Nanobody design against the Act minimal PKS acyl carrier protein

The target is the Act minimal PKS acyl carrier protein from Actinomycetes: MPAQRLTIDDLRRILAEVAGEPDSIDATNGVDTELADLGYDSVAVLAAIGKIECDYGIKVDEEGLLTATTLSDVVNLVNRH

The starting nanobody, numbered sequentially along its chain, is: QVQLQESGGGLVQPGGSLRLSCSASGSLAGFFAVGWYRQALGKQRELVANIYITGSTYYIDSVKGRFTISRDNAKNMVYLQMNSLKPEDTAVYFCNAKSGFAVRRSERAEYWGQGTQVTVSS

Every structure and effect described here comes from computational prediction rather than measurement.

1. Replacing Tyr58 with Arg in CDR2 is predicted to improve binding. The starting nanobody has no reliable docked position, whereas here Arg58 forms a salt bridge with target Asp61 and rests against Glu63. A positive side chain plausibly suits this acidic stretch. This variant becomes the working design.

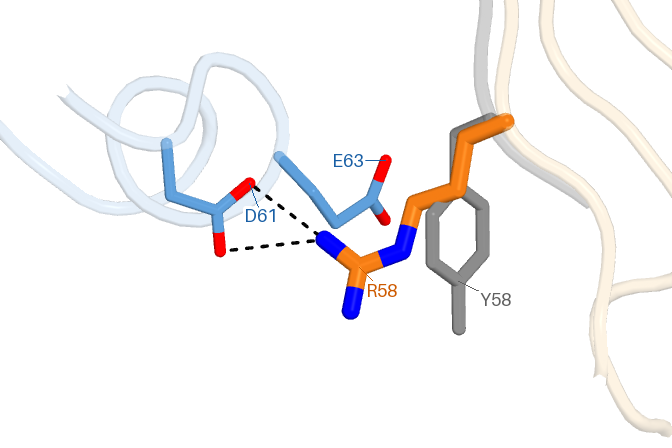
Tyr58 to Arg near target Asp61 and Glu63, with the old side chain gray, the new one orange and target residues blue. Throughout, dashed lines are the polar contacts of just the one model drawn; some don't hold up in repeat predictions, and the text doesn't count them.

2. Ile53 to Leu in CDR2, with Phe101 to Pro and Ala102 to Gly in CDR3, scores above the working design. Leu53 sits against target Leu46, which Ile only grazed. Pro101 covers less than Phe did, keeping target Val45 and Leu65 and adding Ala68, while Gly102 loses Ala's backbone hydrogen bond to target Ser42. Better hydrophobic fit or a better loop shape could explain the gain. All three are kept.

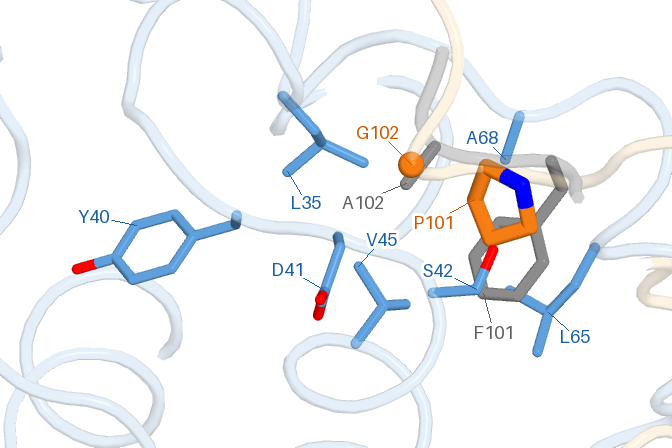
Phe101 to Pro and Ala102 to Gly, with target Ser42, Val45, Leu65 and Ala68.

3. Ala33 to Pro in CDR1, Gly102 to Gln and Arg104 to His are together expected to hurt badly. No reliable complex is predicted. Arg104 had paired with target Asp37, a job that mostly neutral His does poorly, though the other two replacements could also disturb their loops.

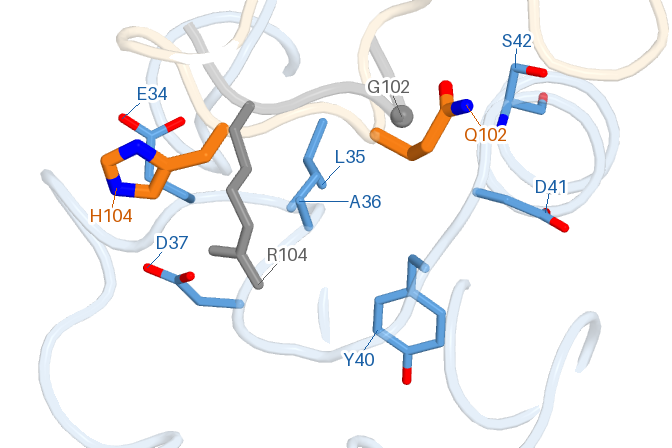
Gly102 to Gln and Arg104 to His, with target Glu34, Ala36, Asp37 and Ser42.

4. A CDR3 variant with Gly102 to Met, Arg105 to Leu and Arg108 to Phe is predicted to bind far worse, and its placement is uncertain. Arg105 had a salt bridge to target Glu34, and Arg108 hydrogen-bonded to the backbone of target Leu66 and Ala68. Hydrophobic side chains can supply neither interaction.

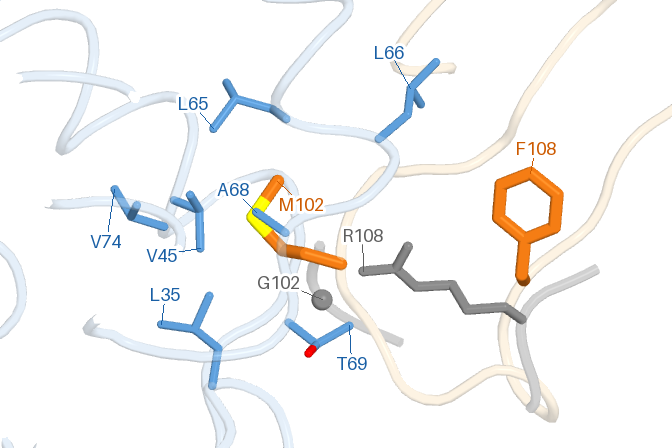
Gly102 to Met and Arg108 to Phe, with target Leu65, Leu66, Ala68 and Thr69.

5. Ser56 to Phe in CDR2 plus Gly100 to Ala in CDR3 scores far below the working design. The model no longer settles on a binding mode. Phe lacks the hydroxyl that Ser56 offered target Glu62, and Gly100, which brushed target Ser42, may leave no room for a side chain.

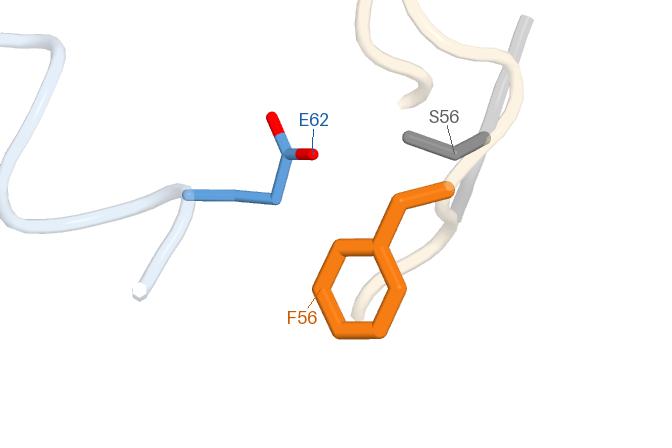
Ser56 to Phe beside target Glu62.

6. Phe32 to Tyr in CDR1, combined with Arg58 to Ala, is predicted to impair binding. Tyr32 stays on target Leu46 and Leu66 and adds a hydrogen bond to Glu62, but loses Phe's contact with Leu65. Ala58 gives up the salt bridge to target Asp61 and touches nothing consistently, a plausible cost. Phe32 and Arg58 stay.

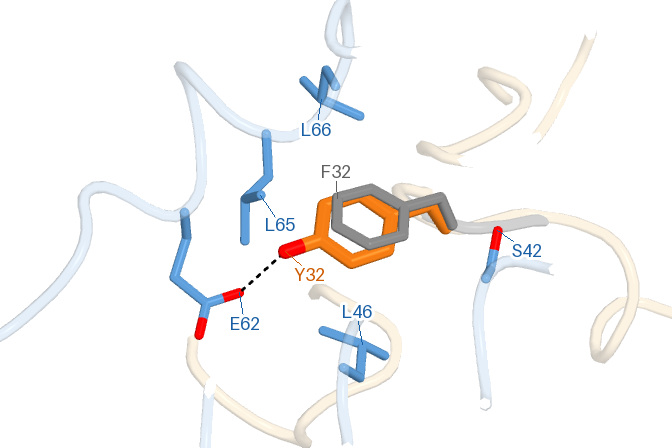
Phe32 to Tyr among target Leu46, Glu62, Leu65 and Leu66.

7. Changing Tyr52, Arg58 and Arg105 all to Ser is expected to hurt, and leaves the docking uncertain. Tyr52 in CDR2 had lain against target Glu62 and Glu63, hydrogen-bonding to the latter, while the arginines paired with target Asp61 and Glu34. Short, neutral serines probably cannot stand in for these contacts.

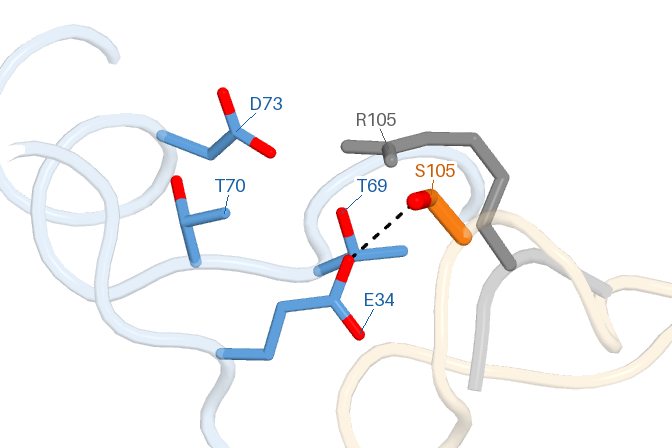
Arg105 to Ser near target Glu34, Thr69, Thr70 and Asp73.

8. Phe32 to Tyr, Ala33 to Leu and Ser99 to Thr are together predicted to improve binding. Tyr32 retains Phe's contacts with target Leu46, Glu62, Leu65 and Leu66 and adds a hydrogen bond to the Glu62 backbone. Leu33 presses against target Leu66, which Ala hardly reached, while Thr99 only skims it, as Ser did. Fuller cover of this hydrophobic surface may outweigh the hydrogen bonds that binder Asn50 and Tyr52 lose to target Glu63. The working design takes all three.

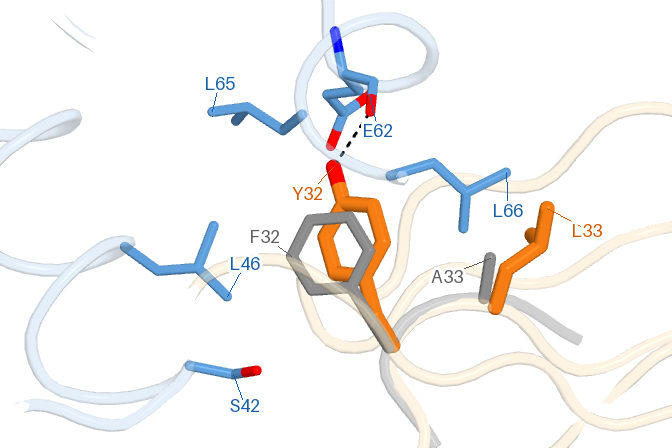
Phe32 to Tyr and Ala33 to Leu, with target Leu46, Glu62, Leu65 and Leu66.

9. With Tyr32 to Asn and Leu53 to Lys, the variant is predicted to bind much worse, with no dependable arrangement. Both original residues lay on target Leu46, and Tyr32 also covered target Leu65 and Leu66. A small amide and a charged amine are likely poor partners for these leucines.

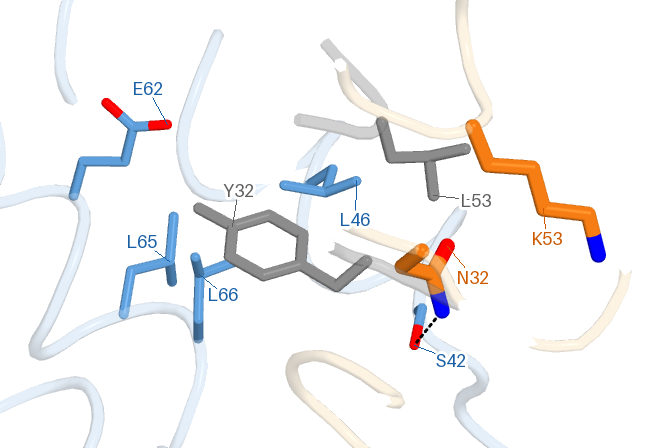
Tyr32 to Asn and Leu53 to Lys, with target Leu46, Glu62, Leu65 and Leu66.

10. Arg104 to Gly, on its own, scores below the working design. Arg104 now bridges to both target Glu34 and Asp37 and leans on Ala36, whereas Gly makes only glancing contact with Glu34 and Ala36. The lost charge pairing is the likely cause.

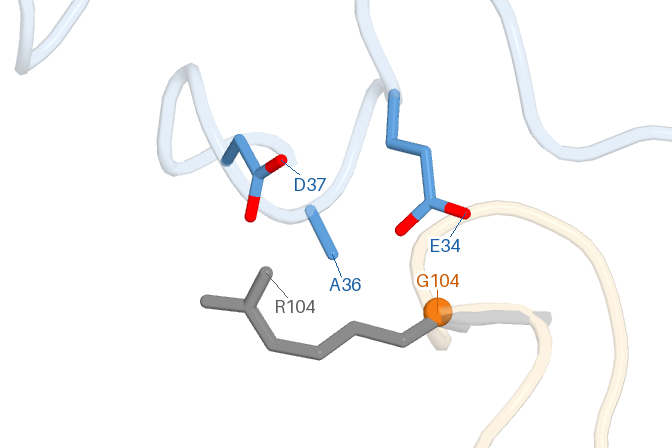
Arg104 to Gly near target Glu34, Ala36 and Asp37.

11. Tyr32 to Arg alone is predicted to impair binding severely. Without the ring that spanned target Leu46, Leu65 and Leu66, no convincing complex emerges. Although target Glu62 is close, this spot appears to need an aromatic face more than a positive charge.

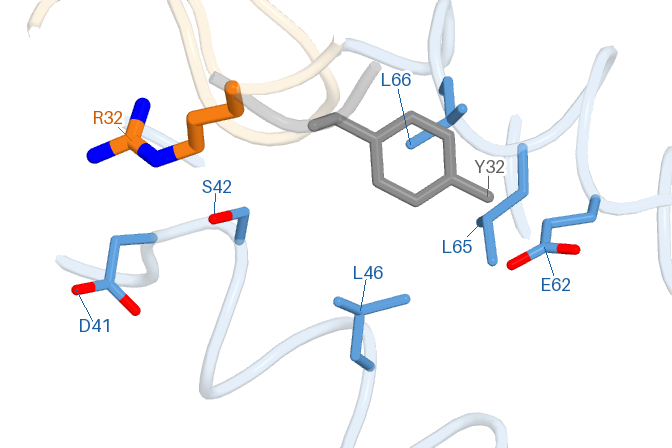
Tyr32 to Arg among target Leu46, Glu62, Leu65 and Leu66.

12. Pro101 to Leu with Gly102 to Gln is expected to hurt greatly, and the nanobody cannot be placed reliably. In the working design, Pro101 rests on target Val45 and Leu65, and the backbones of Pro101 and Gly102 hydrogen-bond to target Ser42 and Ala68, respectively. Such close approach may depend on proline's rigidity and glycine's small size.

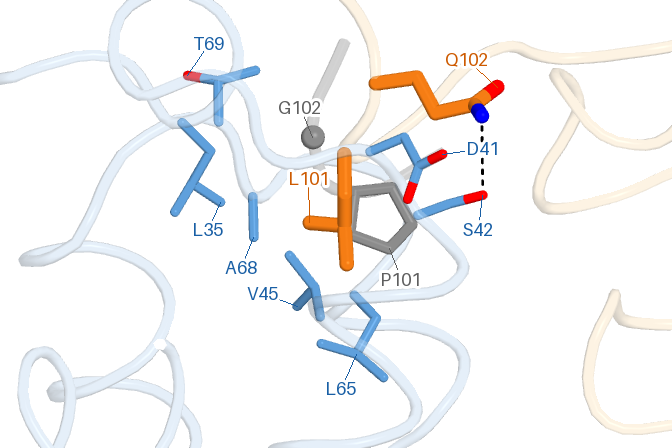
Pro101 to Leu and Gly102 to Gln, with target Ser42, Val45, Leu65 and Ala68.

13. Phe31 to Leu, Lys98 to Glu and Arg104 to Pro give a variant predicted to bind worse. Position 31 has no lasting target contact either way, and Glu98 touches target Leu66 as Lys did. Pro104 keeps target Ala36 but loses both salt bridges, echoing the Gly replacement. Glu98 also brings negative charge to an acidic target, which may contribute.

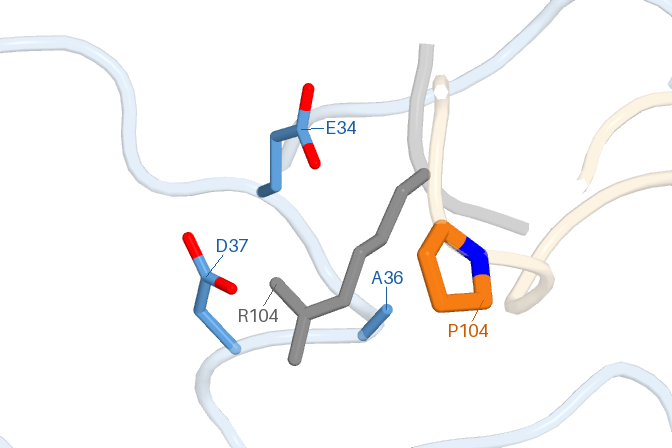
Arg104 to Pro near target Glu34, Ala36 and Asp37.

14. Ser56 to Arg and Gly102 to Phe together score far below the working design, with no trustworthy docking. Ser56 had hydrogen-bonded to target Glu62, and Gly102 to the backbone of target Ala68. Arg could in principle pair with Glu62, so crowding at either position is a likelier explanation than charge.

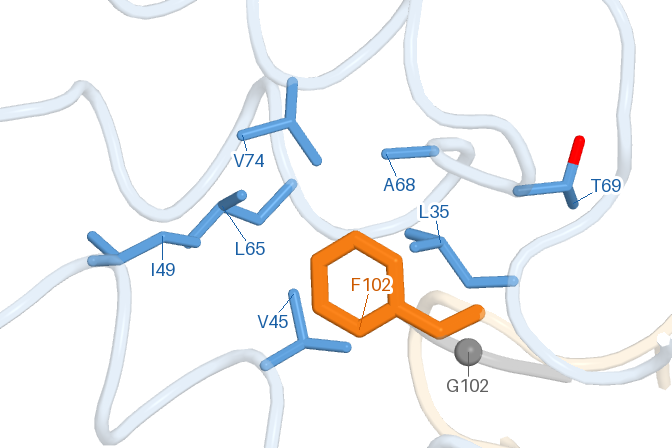
Gly102 to Phe, with target Leu35, Val45, Leu65 and Ala68.

15. Thr54 to Gly in CDR2, with Arg104 and Arg105 both to Leu, is predicted to impair binding heavily. The binding mode becomes uncertain. Thr54 had touched target Leu46 and hydrogen-bonded to Glu62, and the arginines paired with target Glu34 and Asp37. The variant probably weakens two separate patches at once.

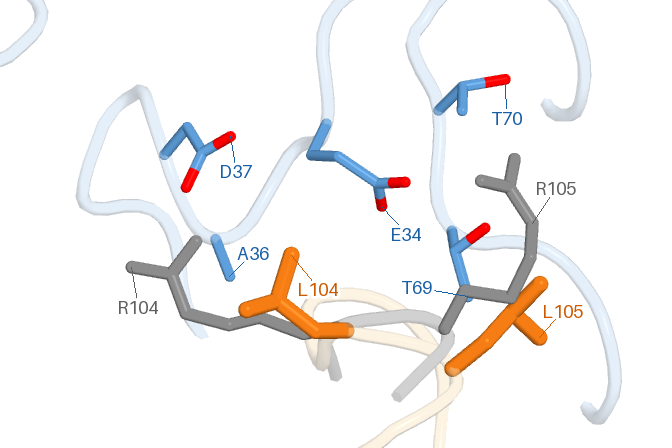
Arg104 to Leu and Arg105 to Leu, with target Glu34, Asp37 and Thr69.

16. Tyr32 to Arg, Gly100 to Arg and Val103 to Ile are expected to hurt substantially, and yield no credible complex. Gly100 had lightly touched target Ser42, Leu65, Leu66 and Ala68, and Val103 grazed target Thr69. Arg32 was already very damaging alone, so little can be inferred about the other two.

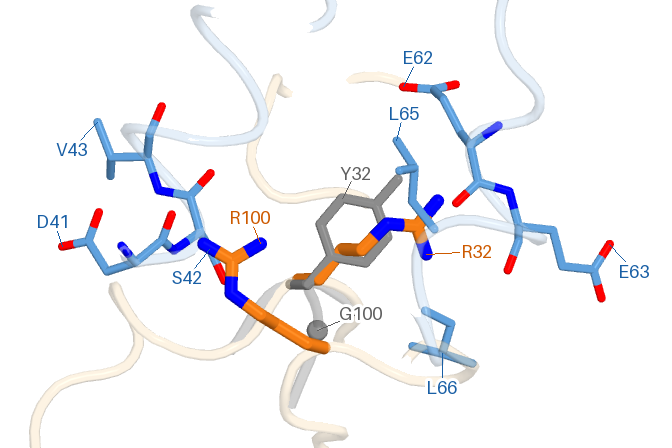
Tyr32 to Arg and Gly100 to Arg, laid onto the earlier design's pose, with target Ser42, Glu62, Leu65 and Leu66.

17. Gly100 to Glu plus Arg104 to Tyr is predicted to bind far worse, again without a settled position. Tyr cannot keep Arg104's salt bridges to target Glu34 and Asp37, and Glu100 would put a charge near target Leu65 and Leu66, where glycine may be all that fits.

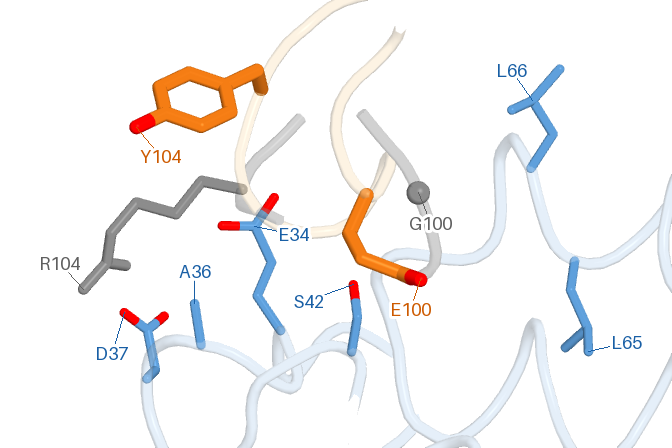
Arg104 to Tyr and Gly100 to Glu, laid onto the earlier design's pose, with target Glu34, Asp37, Leu65 and Leu66.

18. Ala29 to Leu and Phe31 to Leu, both in CDR1, are predicted to improve binding. Ala29 had no consistent partner, but Leu29 reaches target Val43, plausibly extending the hydrophobic interface. Position 31 still makes no regular contact, so contacts cannot show whether it helps. Both are kept.

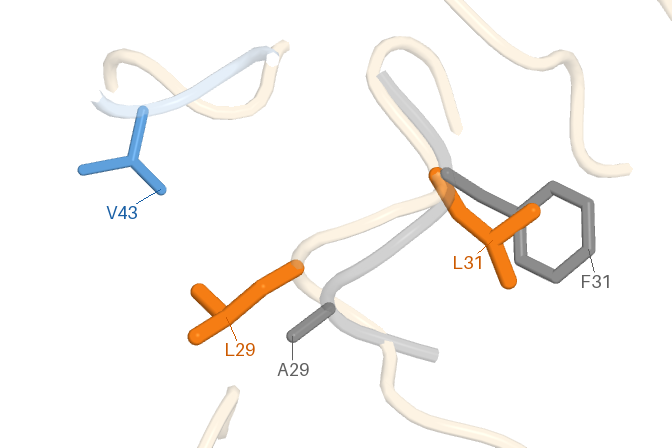
Ala29 to Leu and Phe31 to Leu, with target Val43.

This last variant is the best overall and scores far above the start, with moderate confidence in its modelled interface: QVQLQESGGGLVQPGGSLRLSCSASGSLLGLYLVGWYRQALGKQRELVANIYLTGSTRYIDSVKGRFTISRDNAKNMVYLQMNSLKPEDTAVYFCNAKTGPGVRRSERAEYWGQGTQVTVSS

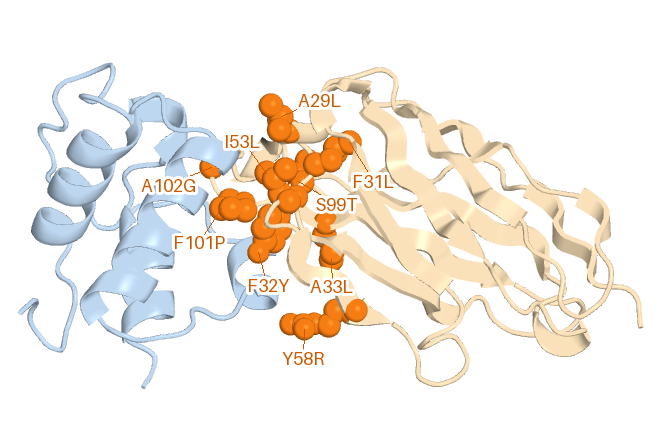
The final complex, with the target pale blue, the nanobody pale orange and side chains that differ from the start as orange spheres.

The predictions favor covering the target's hydrophobic patch of Val43, Val45, Leu46, Leu65 and Leu66 with an aromatic ring at binder position 32, leucines at 29, 33 and 53, and Pro101. Around it, they favor binder Thr54 and Ser56 hydrogen-bonding to target Glu62, and binder Arg104 and Arg105 pairing with target Glu34 and, for Arg104, Asp37. Binder Arg58 scores better than the original Tyr, although its salt bridge is not among the final contacts.

They disfavor Arg at binder position 32 and the loss of Arg104, both tested singly. With less certainty, because other replacements came along, they also disfavor bulky residues at 56 or 102, any side chain at 100, and removing the charge at 105.